Designing a nanobody against a DUF4224 domain-containing protein from Rhodobacterales

Target sequence: MAQGICRMTPVEVPVLELLMREREKALSPREWKFRLAGYGYEIRDVAGRQMVTKLPENTDLGFLPAQGC

Starting nanobody, numbered sequentially along the chain: DVQLVESGGGLVQAGGSLRLSCAASGFTSGFSQMYWGRQAPGKGREWVSGINVITGYTAYASSVKGRFTISRDNAKNTLYLQMNNLKPEDTALYYCVKDAILYDSSGNPIGSFSYWGQGTQVTVSS

Backbone model:
Amino acid sequence: MAQGICRMTPVEVPVLELLMREREKALSPREWKFRLAGYGYEIRDVAGRQMVTKLPENTDLGFLPAQGC
Amino acid sequence: DVQLVESGGGLVQAGGSLRLSCAASGFTSGFSQMYWGRQAPGKGREWVSGINVITGYTAYASSVKGRFTISRDNAKNTLYLQMNNLKPEDTALYYCVKDAILYDSSGNPIGSFSYWGQGTQVTVSS
């Protein structure tokens, strides 16, 4: 059951909008992650979901939306 | 104002090496992300390699990893791309880009503005 995945704390909307806008600019996932690092964000895979982390403190900000939720 | 001027392009035989330079001028505290892109005639743009000039984090496109090395000389405000084992498919106009991060009043990043160089041509013959 995917209940836990759908109830994981999502990243706040302003951060999500920035990350997705940068994804549209990027020509590849590698460029996107590079661009995010410039903003101080890192993407980690956690149990099949993408966690957004704030650098350098490594503070977890929440998950990106999963398909199917 | 930020100015980006690329140099070091030219004609080289396959297997050869070139070192591209991108001289940046203009003084901003937002000088944190720079990258090289390239565009071959009749093809779309390709992101090649980037560096965060504060943290030193680097990244490479899979097509160039192991052959190209990005670096920066902070004292000279110059970005470099060392290109080794060049192949004909590396033929392209190479350009550097600087992203200036935009922040809100609370210090949160909200976007970026990009500065572009004019590019330097690299031609790799067989």
């Amino acid at each position: 059951m995917a209940q836990g995945i759908c109830r994981m704390t999502p990243v706040e909307v302003p951060v999500l909008e920035l990350l997705m806008r940068e994804r549209e600019k990027a020509l590849s996932p590698r460029e996107w992650k590079f661009r995010l690092a410039g903003y101080g964000y890192e993407i980690r895979d956690v149990a099949g979901r993408q966690m957004v982390t704030k650098l350098p403190e490594n503070t977890d900000l929440g998950f990106l939306p999963a398909q199917g939720c | 104002d930020v100015q980006l001027v690329e140099s070091g392009g030219g004609l080289v035989q396959a297997g050869g090496s070139l070192r591209l330079s991108c001289a940046a001028s203009g003084f901003t505290s937002g000088f944190s992300q720079m990258y090289w892109g390239r565009q071959a005639p009749g093809k779309g743009r390709e992101w090649v390699s980037g560096i965060n000039v504060i943290t030193g984090y680097t990244a490479y496109a899979s097509s160039v990893k192991g052959r190209f090395t990005i670096s920066r000389d902070n004292a000279k405000n110059t970005l470099y791309l060392q290109m080794n084992n060049l192949k004909p498919e590396d033929t392209a106009l190479y350009y550097c880009v600087k992203d200036a991060i935009l922040y809100d009043s609370s210090g949160n990043p909200i976007g970026s503005f990009s500065y572009w160089g004019q590019g330097t041509q690299v031609t790799v013959s067989s």

The structures and changes in binding described here all come from computation, not measurement.

With the starting nanobody as the baseline, which way does I to L at position 51 move binding? It is predicted to move neither way. Either side chain in this CDR2 position only grazes target F34. A backbone hydrogen bond from binder Y60 to target R30 disappears without evident cost, and I51 stays.

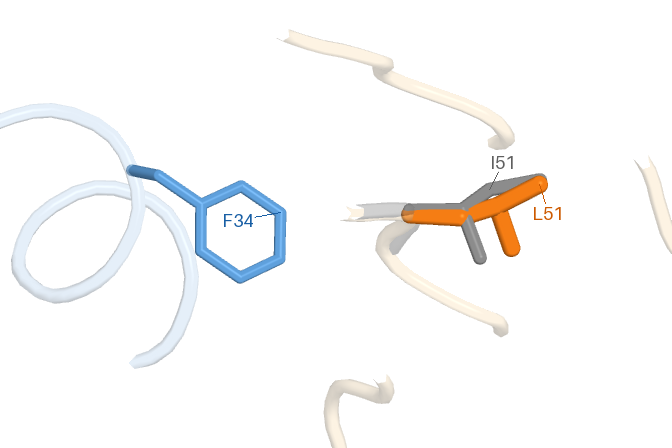
I to L at position 51 beside target F34, with the old side chain gray, the new one orange and the target blue. In every panel, a dashed line is a polar contact in that particular model; the description keeps to bonds found in a majority of the models.

How does P to D at position 109 alter recognition of the target? Predicted recognition worsens. In CDR3, P109 rests against target L18, Y39 and Y41, whereas the mutant cannot be placed reliably. A charged carboxylate probably suits this hydrophobic patch poorly, and proline remains.

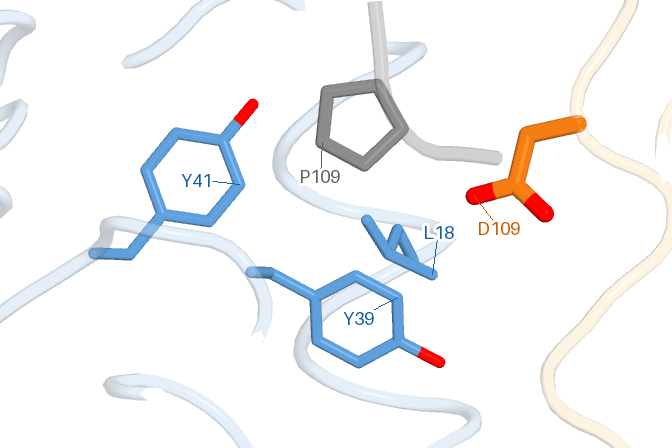
P to D at position 109, laid onto the earlier design's pose, with target L18, Y39 and Y41.

Would you call F to Y at position 113 a gain or a loss? It is seemingly a wash in the prediction. Neither ring keeps in touch with the target from this CDR3 position, so the added hydroxyl has no apparent partner. F113 stays.

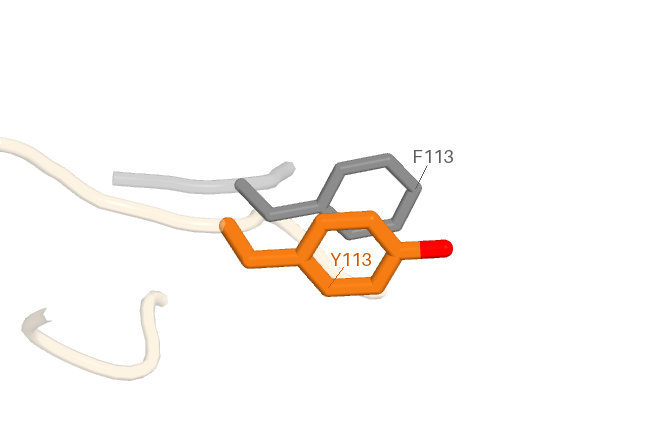
F to Y at position 113, with no target residue close enough to draw.

Is binding preserved, improved or reduced by I to V at position 110? It is predicted to be preserved. This CDR3 residue hydrogen bonds to target R21 through its backbone, which valine does equally well. The baseline keeps I110.

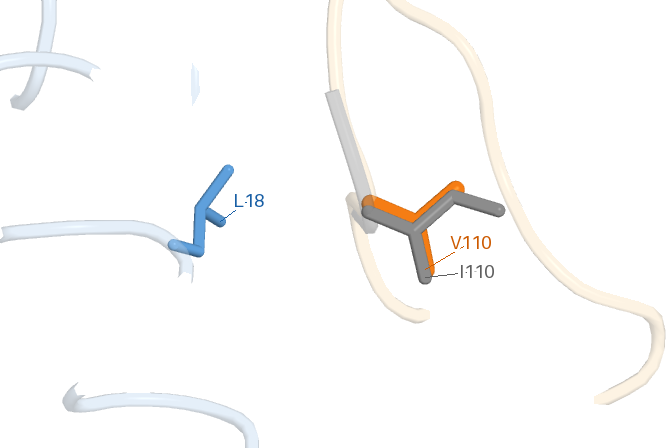
I to V at position 110, with target L18.

Does the mutant with Q to R at position 33 bind less well than the baseline? No, it is expected to bind about as well. In CDR1, Q33 lies against target F34 and G38 and hydrogen bonds to the F34 backbone. Arginine extends the packing to target R35 and Y39, bonds to the R35 backbone instead, and forms a salt bridge with target E22, which binder S112 now also reaches. Its positive charge sits near that of R35, however, perhaps cancelling the benefit. Q33 stays.

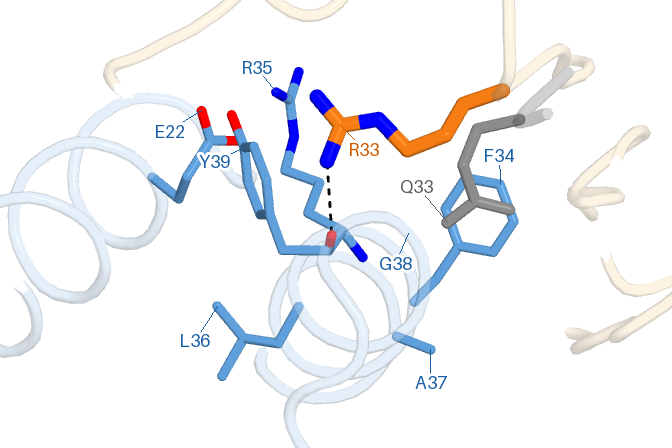
Q to R at position 33, with target residues including E22, F34, R35, G38 and Y39.

In which direction does G to I at position 50 shift binding? Predicted binding deteriorates. G50, in CDR2, just brushes target F34, and with isoleucine no dependable binding arrangement emerges. There may be no room for a side chain here, and the substitution is dropped.

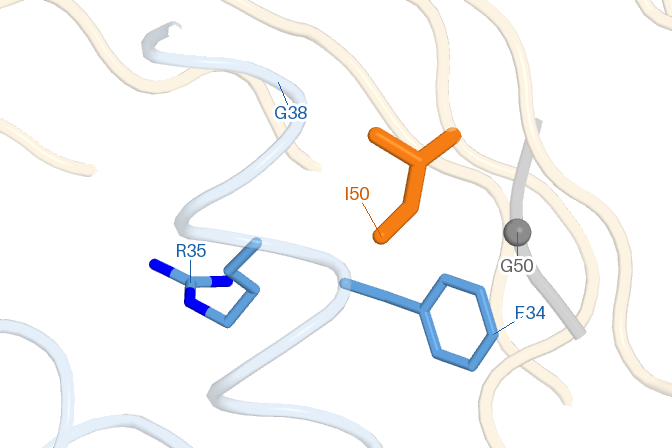
G to I at position 50, with target F34, R35 and G38.

What does G to A at position 50 do to recognition? Modelled recognition worsens here too. Even a methyl group, replacing glycine's light touch on target F34, leaves the complex uncertain. Both mutants suggest a need for glycine's small size or its backbone freedom, so G50 remains.

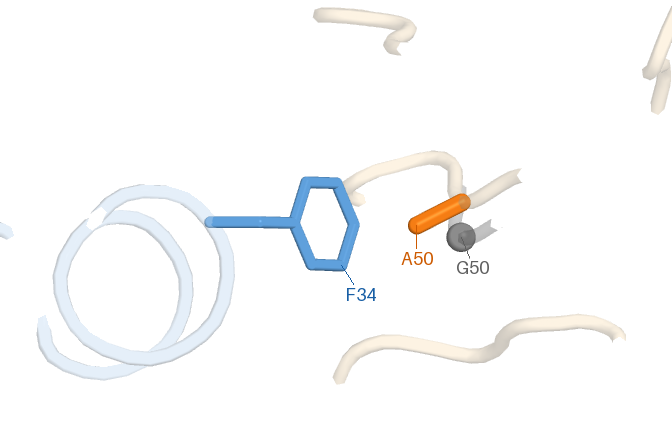
G to A at position 50, with target F34.

Is M to L at position 34 a gain or a loss, in your view? By prediction it is neither. Methionine and leucine are both hydrophobic, and in this CDR1 position each makes only glancing contact with target F34. The baseline is unchanged.

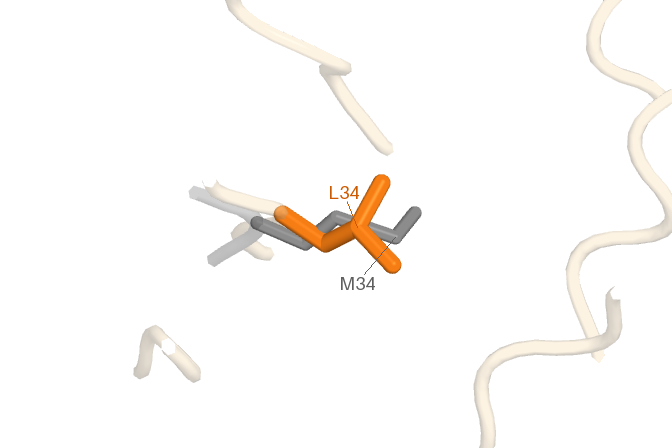
M to L at position 34, with no target residue close enough to draw.

Does Y to F at position 57 preserve, improve or reduce binding? It preserves predicted binding. Both rings lie against target F34 and A37 from CDR2, which suggests that the hydroxyl contributes little. Y57 stays.

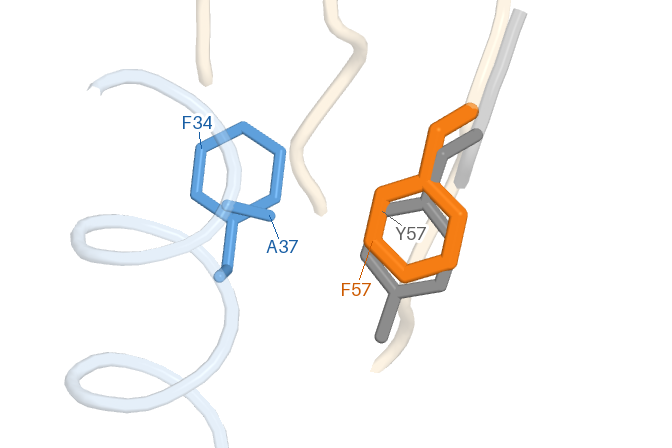
Y to F at position 57, with target F34 and A37.

Does the mutant combining M to D at position 34 with N to V at position 52 bind less well than the baseline? No, it is predicted to bind far better. In CDR2, N52 only skims target F34, A37 and G38, while V52 settles against them. Binder D34 stays as marginal to the interface as methionine was, and binder Q33 loses its hydrogen bond to target F34 and its contact with G38. A nonpolar side chain meeting a nonpolar helix face is a plausible explanation, but neither substitution is tested alone, so neither can take the credit. Both enter the baseline.

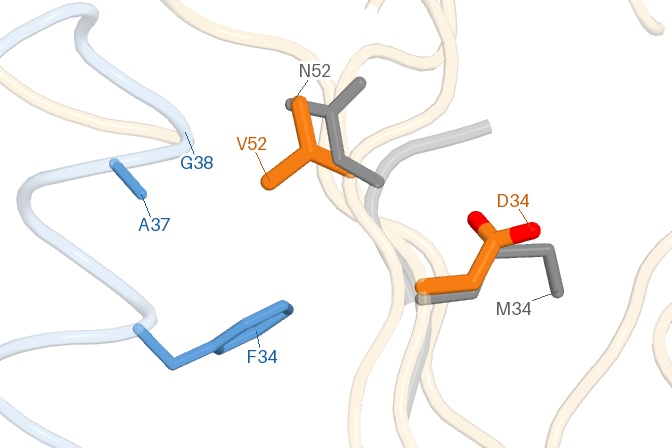
N to V at position 52 and M to D at position 34, with target F34, A37 and G38.

Which way does binding go with T to I at position 28? Predicted binding improves. Neither residue has lasting contact with the target, although binder Q33 regains its contact with target G38. The effect may be indirect, through the shape of CDR1, but the contacts do not establish that. I28 is carried forward.

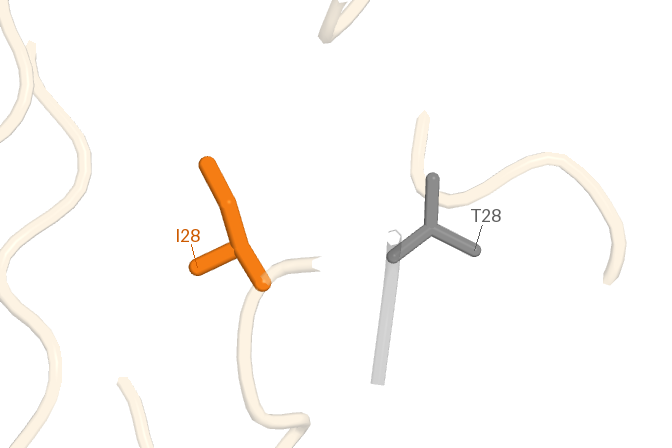
T to I at position 28, with no target residue close enough to draw.

How does Y to I at position 57 affect recognition? Predicted recognition becomes far worse. Tyrosine covers target F34 and A37, but isoleucine hardly reaches F34, and binder I101 loses contact with target G38. Since phenylalanine was tolerated earlier, the position appears to need an aromatic ring's breadth and reach. Y57 remains.

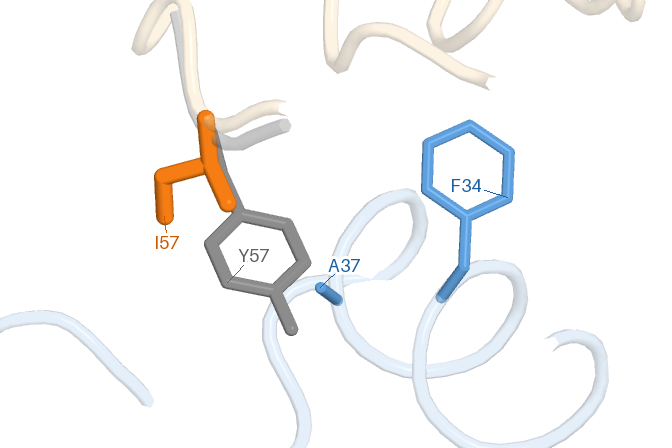
Y to I at position 57, with target F34 and A37.

Would you expect a gain or a loss from S to N at position 112? The prediction is roughly a wash. In CDR3, serine hydrogen bonds to target Y39 through both backbone and side chain. Asparagine gives up the backbone bond and bonds to target E22 as well as Y39, apparently an even trade. S112 stays.

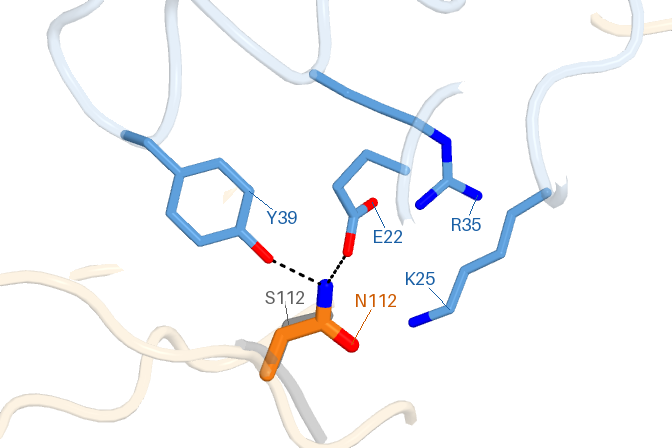
S to N at position 112, with target E22, K25, R35 and Y39.

Is binding preserved, improved or reduced after G to S at position 30? It is predicted to be reduced. Neither residue holds onto the target, yet binder Q33 loses contact with target R35 and G38, and binder I101 with G38. Glycine may permit a CDR1 shape that serine disfavors, and it is kept.

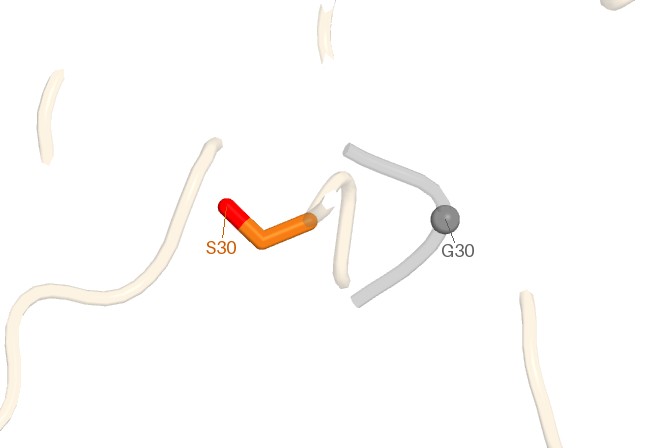
G to S at position 30, with the old binder laid onto the new pose and no target residue close enough to draw.

Does pairing V to L at position 52 with G to V at position 111 leave binding weaker than the baseline's? Yes, it is predicted to be far weaker. V52 fits against target F34, A37 and G38, and G111 in CDR3 lightly touches target L18 and Y39, but the mutant finds no convincing fit. Both substitutions add bulk, so crowding is plausible, though either could be responsible. Neither is kept.

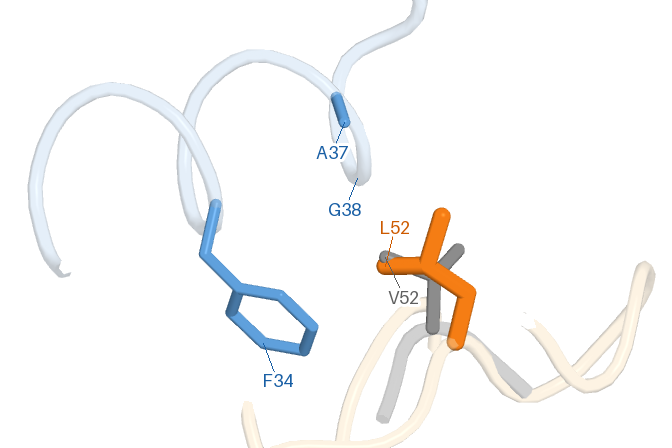
V to L at position 52, with target F34, A37 and G38.

In which direction does Q to M at position 33 take binding? Predicted binding improves. Glutamine now lies against target F34, R35 and G38, and methionine adds Y39. Elsewhere, binder W47 gains contact with target L27, while binder Y35 loses its hydrogen bond to target R35, V52 its contact with A37, and I101 its contact with G38. Methionine probably offers arginine's reach without putting a positive charge beside R35. M33 joins the baseline.

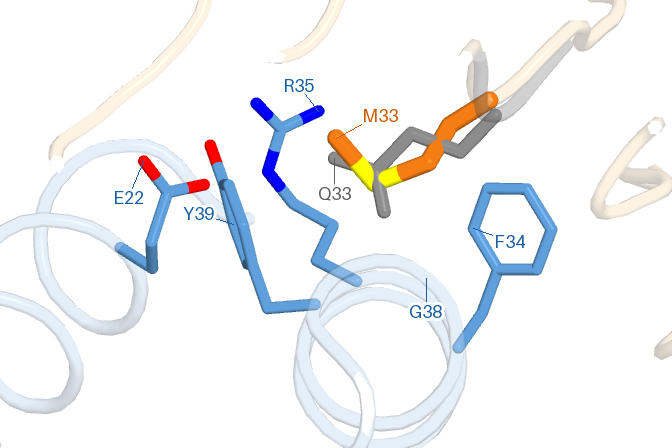
Q to M at position 33, with target E22, F34, R35, G38 and Y39.

How do I to L at position 51 and P to M at position 109 together alter recognition? Modelled recognition worsens. Binder residue 51 still only grazes target F34, but M109 keeps just Y39 of proline's patch, abandoning target L18 and Y41. Binder Y35 and G111 gain hydrogen bonds to target R35 and Y39 respectively, while binder S112 loses its bond to Y39 and W47 its contact with L27. As L51 alone was neutral on an earlier baseline, losing proline is the likelier cause. Neither substitution is kept.

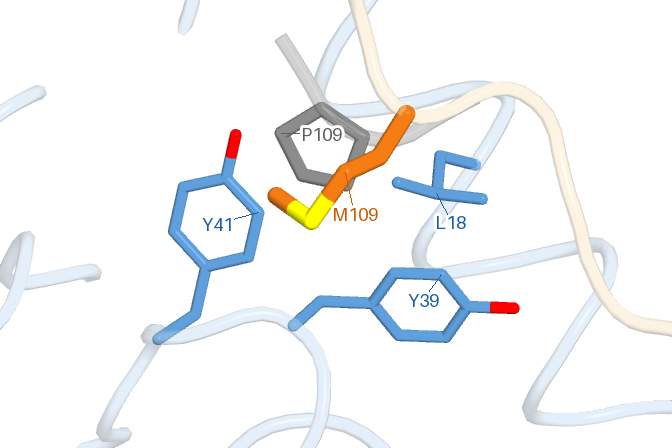
P to M at position 109, with target L18, Y39 and Y41.

The best design carries I28, M33, D34 and V52, and is predicted to bind far better than the starting nanobody: DVQLVESGGGLVQAGGSLRLSCAASGFISGFSMDYWGRQAPGKGREWVSGIVVITGYTAYASSVKGRFTISRDNAKNTLYLQMNNLKPEDTALYYCVKDAILYDSSGNPIGSFSYWGQGTQVTVSS

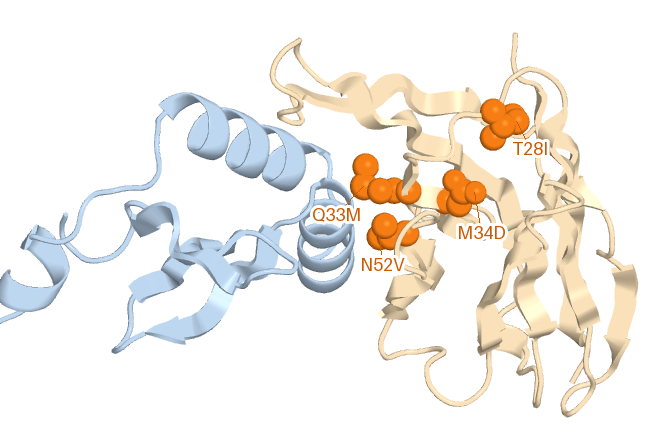
The whole final complex, with the target pale blue, the binder pale orange and the side chains that differ from the start as orange spheres.

What does this target want from a binder? The predictions favor nonpolar and aromatic cover around target F34, supplied by binder M33, Y35, W47, V52, Y57 and A59. Position 33 does best with a long, uncharged side chain, and position 57 with an aromatic ring. Compact V52 fits well, though its benefit is seen only alongside D34. Over target L18, Y39 and Y41, proline is favored at binder position 109, with binder I101 also covering Y39.

Polar contacts complete the modelled interface. Binder D99 forms a salt bridge with target R35, binder S112 hydrogen bonds to target K25, R35 and Y39, and the backbones of binder Y60 and I110 bond to target R30 and R21 respectively. Away from direct contact, isoleucine is favored over threonine at binder position 28.

The predictions argue against replacing binder G30, G50 or P109, removing the ring at position 57, or enlarging positions 52 and 111 together. They also suggest that a new salt bridge or hydrogen bond offers little when it brings a like charge close or displaces an existing bond.